User: How does this nanobody sit on its target, a DUF3717 domain-containing protein from Pelagibacterium?

Target: MKTLTRNELALMLVWTFRDQRVESAAKPHGDALALYCNVMALPVAEAATIVHHARSGDVPPSDPVALARWTRGMILLCDMLAQPMCSLSIAEADGKPAGLAA

Starting design: EVQLVESGGRLVRTGGSLRLSCAASGLDSDFYDMSWFRQAPGKEREVVADIYLISGSTWHADFVKGRFTISRDNAKNTVYLQMNSLKPEDTAVYYCARRHLLLRDSKPHWGQGTQVTVSS

A model of the two together, with the target as the first chain:
């Protein structure tokens, strides 16, 4: 069984922001909108870095400062997408999200 | 709406080869993985191989590695399982499955399955 890698997530982000232009599209593709909403749930600095570089396809960023923020954003986004869909009934004994292994 | 139709299952002799097909409809993005699973009588359904549509990256379970190959035909929205060096223990119903990558805890959409029987 595979898990989603950071590189695969990066390709999804480029498709969403550069190819589908989710930020300005009149009727964005539903999958692009879904990923966009997950990116907007990230902390502002990481989200801004992700959007900026996904628009241009510069993934991962070559600039070291941008790369650091990108990497943290990718980790957080992978963890968010891997978490179980159970917010009110999650107990400590339940399984845990896959998280940071990607 | 997602629809998956498997085909190609049949009776083959030990050592033989077979190619399964999974025709997928309703694909309008690559935000899915696609998989082959199998279920032998009295056993739990088990994953055989995966492919991520966004990257083309594949994975194969150790018990089929070197014998089975998952692949994709982008032009036809079709995923294949090439099965070589078949053994009687490969006898099972083979299912195609598709899972959306953005839905947490998503259950796969299953096809109806295709029977593969390997005789000695």

Expert: Every structure and binding outcome here is computed rather than measured. Numbering runs sequentially along each chain, not by an antibody scheme.

The binder's F31, I54, L101 and L102 cover a hydrophobic helical surface made of target L11, M12, W15, L35 and L81. Around it, binder S29 and H100 hydrogen-bond to target D31, binder S55 to target E8, and binder D50 and Y52 to the target's N-terminal backbone. Each trial is compared with the parent sequence, the best design up to that point.

User: Is the F31Y+I54T version a better binder than the parent sequence?

Expert: No, it is predicted to be poorer. In the parent, F31 in CDR1 lies against target M12, W15, D31 and L35, and I54 in CDR2 against target E8, L11 and M12. The variant has no reliable pose. Both mutations bring hydroxyls to a largely nonpolar patch, which may be the cost.

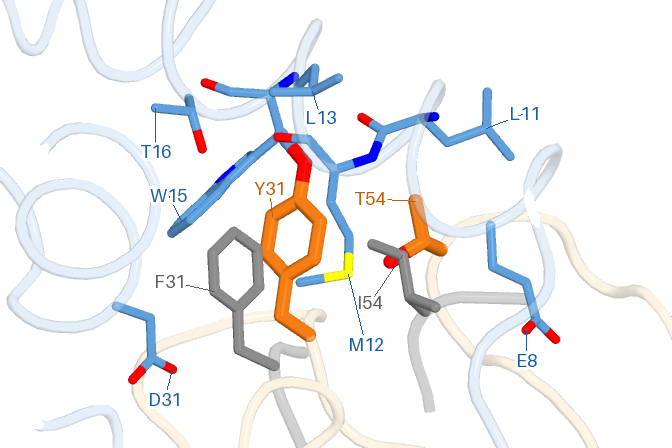
F31Y+I54T, with old side chains gray, new ones orange, and target residues, including L11, M12 and W15, blue. Dashes in these pictures mark polar contacts in a single prediction; the text goes by what most predictions agree on, which may be fewer bonds.

User: Is R104L deleterious to binding?

Expert: Yes, it is predicted to be deleterious. R104 in CDR3 hydrogen-bonds to the backbone of target M80 and rests on target Q83. A leucine side chain cannot make that bond, which may be why no convincing pose emerges.

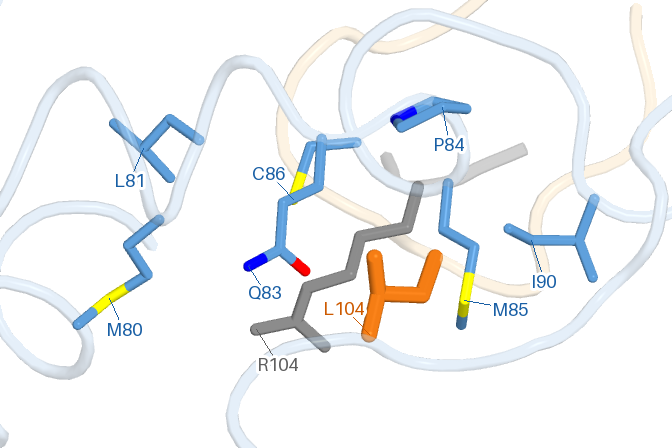
R104L beside target M80, L81 and Q83.

User: Quick check on Y32E+L102V: gain, loss, or wash?

Expert: A predicted loss. Y32 in CDR1 only grazes target D31, while L102 in CDR3 nestles among target M12, A34, L35 and L81. The variant's placement is uncertain. Valine may be too short, or glutamate may repel target D31.

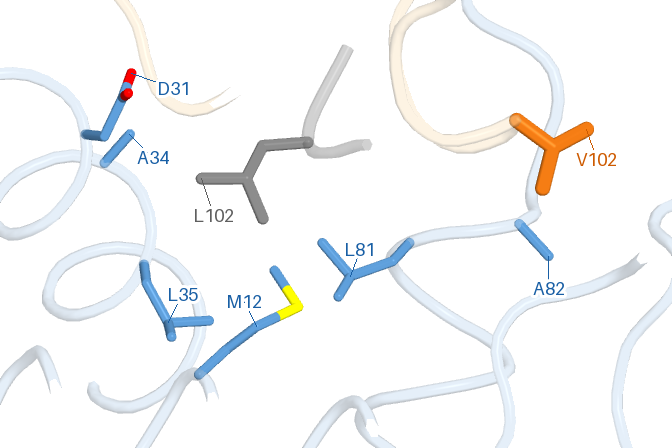
L102V laid onto the parent's pose, near target M12, L35 and L81.

User: Might D28N+S29T be expected to bind more poorly?

Expert: Yes, poorer binding is expected. In CDR1, D28 hydrogen-bonds to target H29, and S29 bonds to target D31 while touching target W15. Asparagine removes a negative charge near target D31, yet the variant has no dependable pose. Threonine's extra methyl might crowd the site.

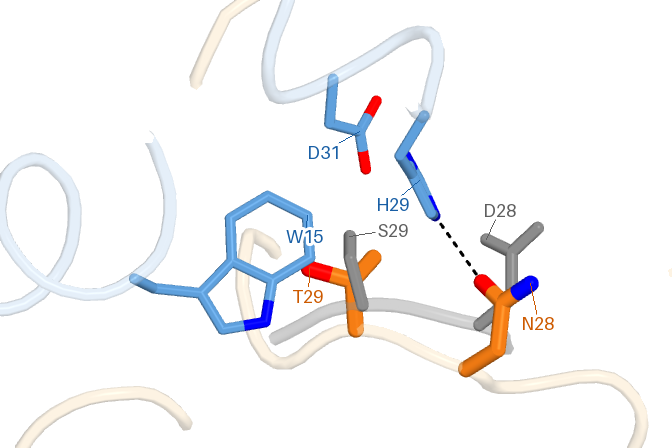
D28N+S29T with target W15, H29 and D31.

User: Does S55D+R104P make this a better binder?

Expert: No, a worse one in the predictions, with no clear docking position. S55 in CDR2 hydrogen-bonds to target E8, which would probably repel aspartate. Proline also lacks the side chain with which binder R104 reaches target M80 and Q83.

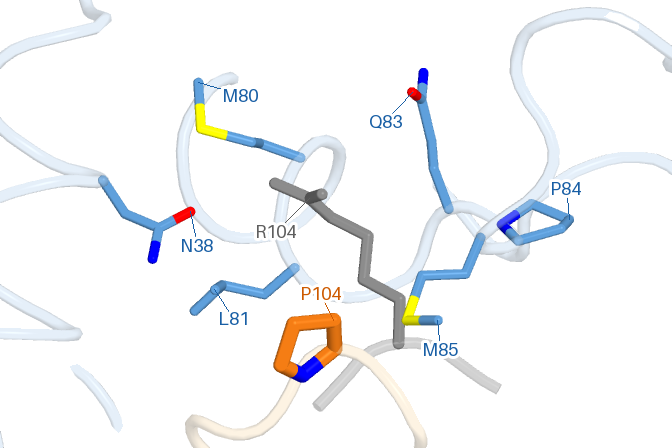
R104P laid onto the parent's pose, near target M80 and Q83.

User: Rate Y52W+D105L: helps, hurts, or neutral?

Expert: It hurts predicted binding. Y52 in CDR2 hydrogen-bonds to the backbone of target K2 and L4, whereas D105 in CDR3 merely brushes target Q83. The new contacts are unresolved, but tryptophan is bulkier and lacks tyrosine's hydroxyl, so it may fit poorly.

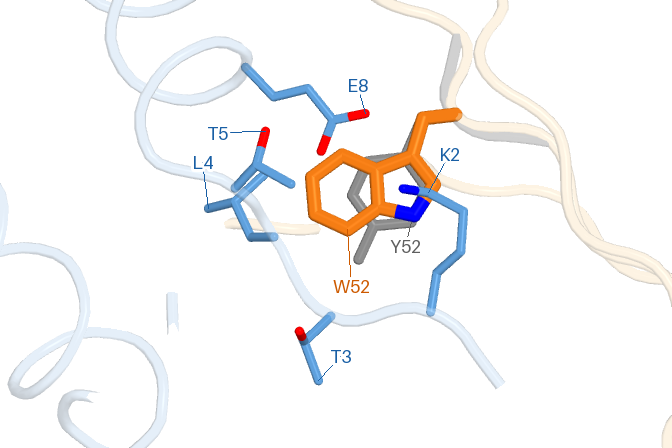
Y52W laid onto the parent's pose, near target K2, T3, L4 and E8.

User: Is the Y52T+L103V version a better binder than the parent sequence?

Expert: Yes, it is predicted to be far better, and it becomes the parent sequence. Binder T52 gives up tyrosine's backbone bonds, but hydrogen-bonds to target K2 and still touches target E8. The binder shifts, settling its D50 against target K2 and lifting its V47 and W59 off target M1. Position 103 in CDR3 makes no steady contact before or after, so any effect there is presumably indirect. Neither mutation can be credited alone.

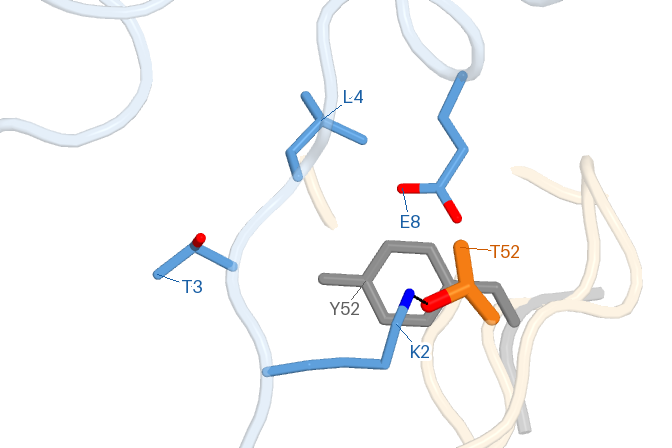
Y52T with target K2, T3, L4 and E8.

User: Is F31A+S55D deleterious to binding?

Expert: Yes, severely so in the predictions, which give no trustworthy pose. Alanine removes the binder ring covering target M12, W15 and L35, and aspartate again replaces a hydrogen-bond partner of target E8 with a like charge. Either could be responsible.

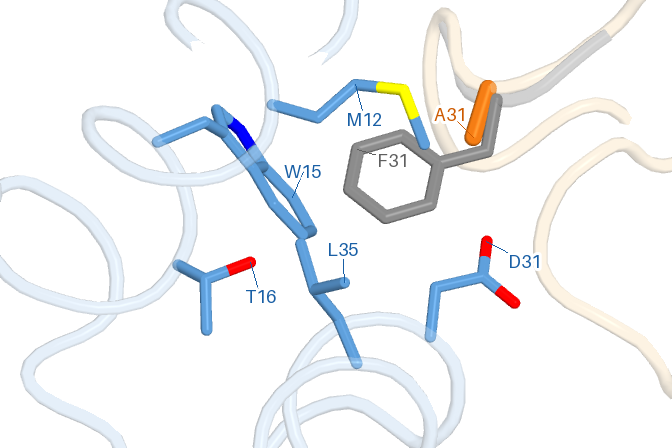
F31A laid onto the parent's pose, near target M12, W15 and L35.

User: Quick check on S55D+H100R: gain, loss, or wash?

Expert: A large predicted loss. Binder S55 and H100 hydrogen-bond to target E8 and D31 respectively, and the variant cannot be placed reliably. Arginine might seem to suit an acidic partner, but any benefit is impossible to judge alongside S55D.

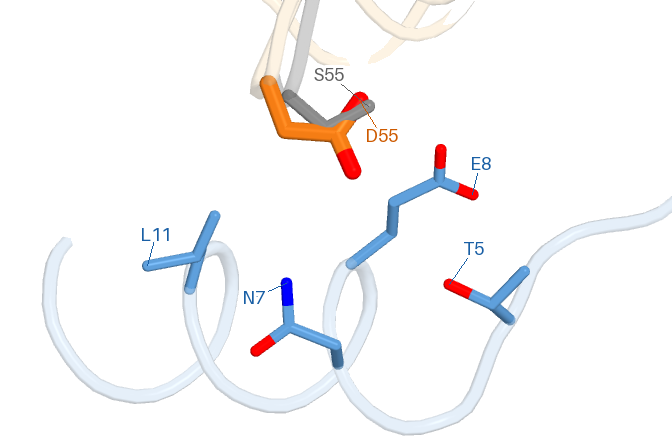
S55D laid onto the parent's pose, near target N7, E8 and L11.

User: Might F31W be expected to bind more poorly?

Expert: Yes, weaker binding is expected. Binder W31 touches target M12, W15, D31 and L35, as phenylalanine does, but the pose moves. Binder D28 loses its backbone hydrogen bond to target H29, and binder S29 and D50 lose their packing on target D31 and K2 respectively. The larger ring seems to fit at the expense of other contacts.

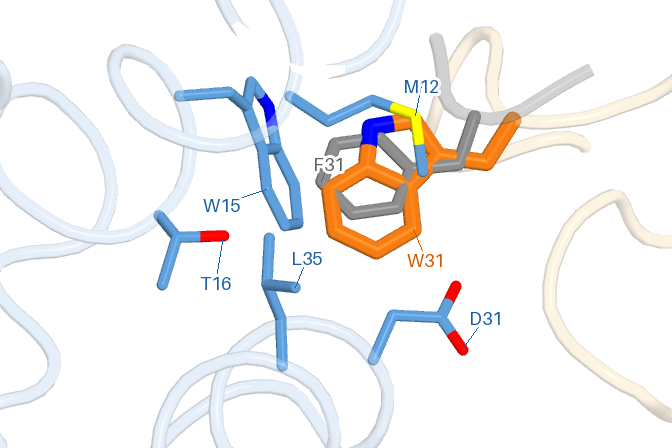
F31W against target M12, W15, D31 and L35.

User: Does I54L+S57N make this a better binder?

Expert: No, it is modelled as far worse, without a settled pose. Binder I54 fits against target E8, L11 and M12, while S57, also in CDR2, only skims target K2 and E8. Leucine is similarly hydrophobic, so shape may matter at 54, though asparagine could also be the problem.

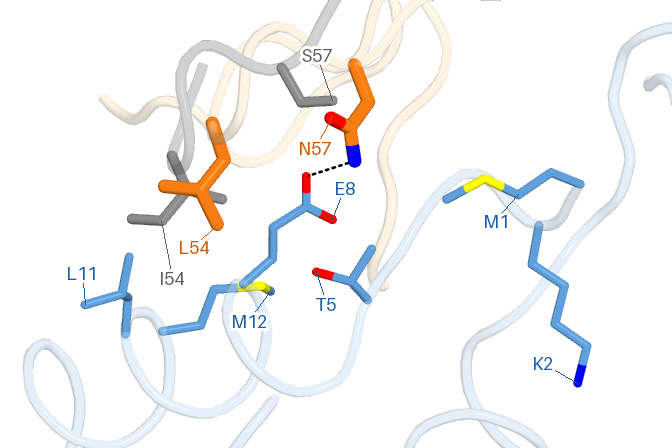
I54L+S57N with target K2, E8, L11 and M12.

User: Rate D30P: helps, hurts, or neutral?

Expert: It helps predicted binding and joins the parent sequence. D30 in CDR1 has no lasting contact, whereas proline rests on target W15. As the pose adjusts, binder S29 gains contact with target H29, and binder D28 loses both its backbone bond to that histidine and its proximity to the like-charged target D31. Proline often packs well on aromatic rings and may also stiffen the loop.

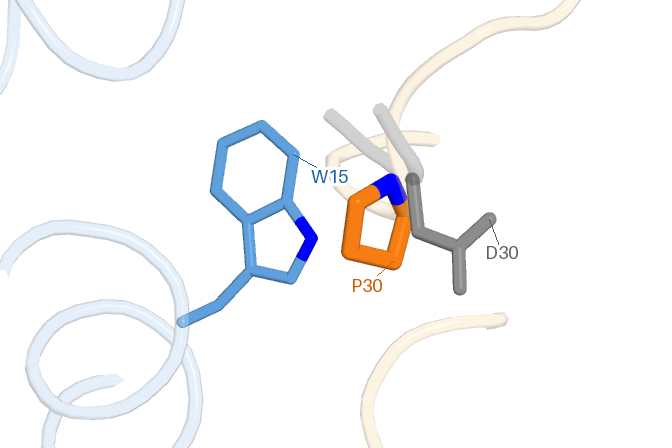
D30P beside target W15.

User: Is the D50Y+T52Y version a better binder than the parent sequence?

Expert: Yes, it is predicted to be better, and both mutations carry forward. In the current parent, D50 in CDR2 hardly reaches target M1, and binder T52 rests on target E8. Now binder Y50 lies against target K2, while the restored Y52 keeps the E8 contact and hydrogen-bonds to the backbone of target T3. In the shifted pose, binder S57 bonds to target E8, and binder R99 meets target K2 despite their like charges. Fuller coverage of the target's N-terminal stretch may explain the gain.

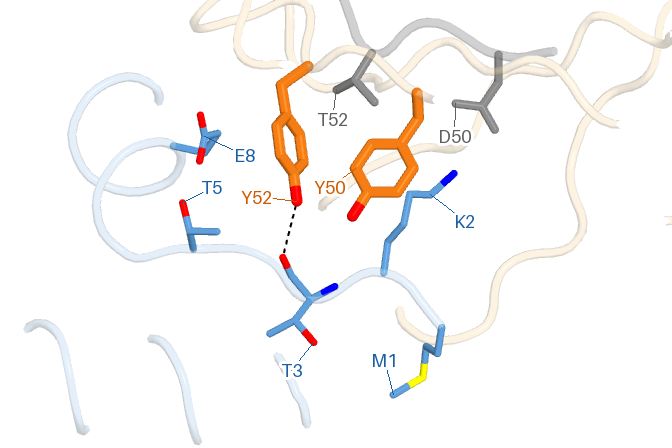
D50Y+T52Y with target M1, K2, T3 and E8.

User: Is Y50P+R99S deleterious to binding?

Expert: Yes, it is computed to be deleterious. Binder Y50 and R99 both lean on target K2. Afterwards the pose shifts, P50 has no stable contact, and S99 scarcely reaches the lysine. Lost packing, or proline distorting its strand, may outweigh relief from charge repulsion.

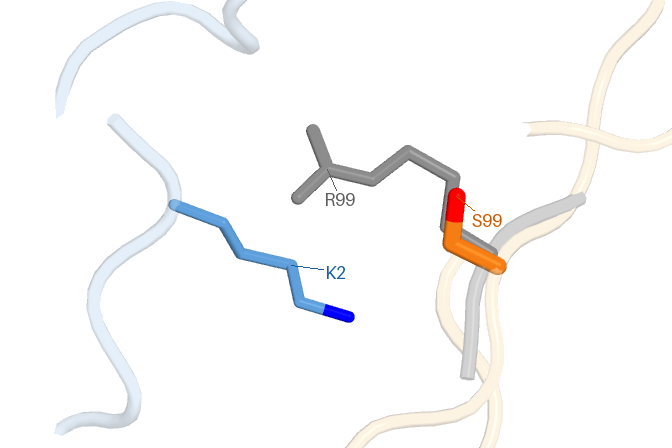
R99S near target K2, with the parent laid onto the new pose.

User: Quick check on F31A+R104P: gain, loss, or wash?

Expert: A predicted loss. Binder A31 still touches target D31 but no longer target M12, W15 or L35, and the pose shifts, taking binder S29 off W15. Binder P104 retains the contact that R104 now makes with target A82. That points toward the missing ring, although the mutations are not separated.

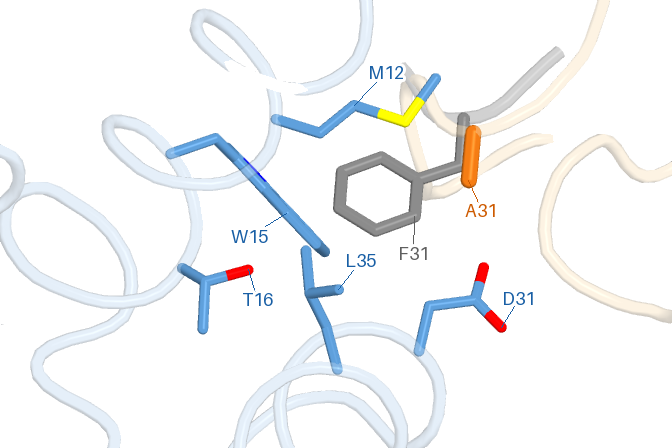
F31A with target M12, W15, D31 and L35.

User: Might P30W+S55K be expected to bind more poorly?

Expert: Yes, far poorer binding is expected, and no credible pose appears. Binder P30 sits on target W15, and binder S55 bonds to target E8. Although lysine complements that glutamate's charge, either replacement may be too large for its site.

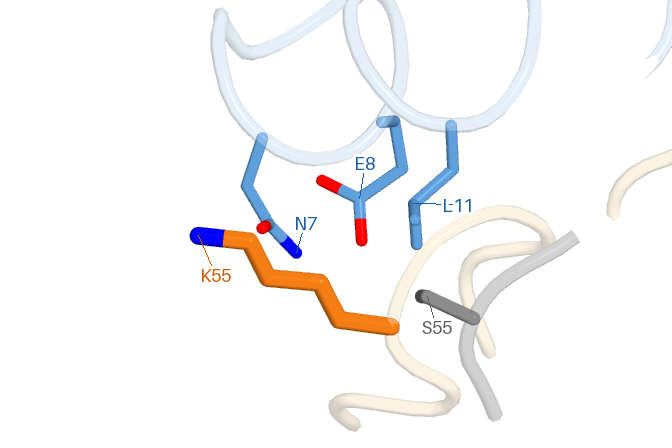
S55K laid onto the parent's pose, near target N7, E8 and L11.

User: Which design ranks best overall, and what does this target want from a binder?

Expert: The best carries D30P+D50Y+L103V, with position 52 back at tyrosine. Its predicted binding is far better than the starting design's, with moderate confidence in the interface.

Final design: EVQLVESGGRLVRTGGSLRLSCAASGLDSPFYDMSWFRQAPGKEREVVAYIYLISGSTWHADFVKGRFTISRDNAKNTVYLQMNSLKPEDTAVYYCARRHLLVRDSKPHWGQGTQVTVSS

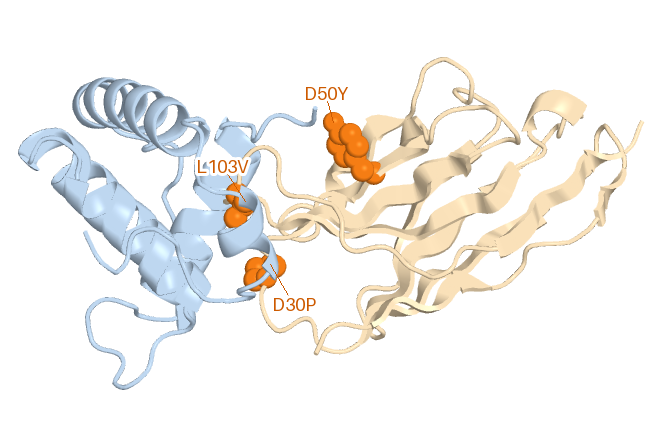
The final complex, with the target pale blue, the binder pale orange, and side chains that differ from the start as orange spheres.

The predictions favor a hydrophobic center of binder F31, I54, L101 and L102 around target M12, with phenylalanine preferred to tryptophan at 31 and proline at 30 against target W15. At the rim, they favor compact hydrogen-bonding side chains: binder S55 and S57 for target E8, and binder S29 and H100 for target D31. Binder Y50 and Y52 cover the target's N-terminal stretch, where binder D33 forms a salt bridge with target K2. Binder V103 is retained, though its own contribution is unknown.

The predictions disfavor leucine in place of binder R104. They also disfavor variants that shrink the central side chains, make them polar, or put either charge at binder position 55, although that evidence comes from paired mutations.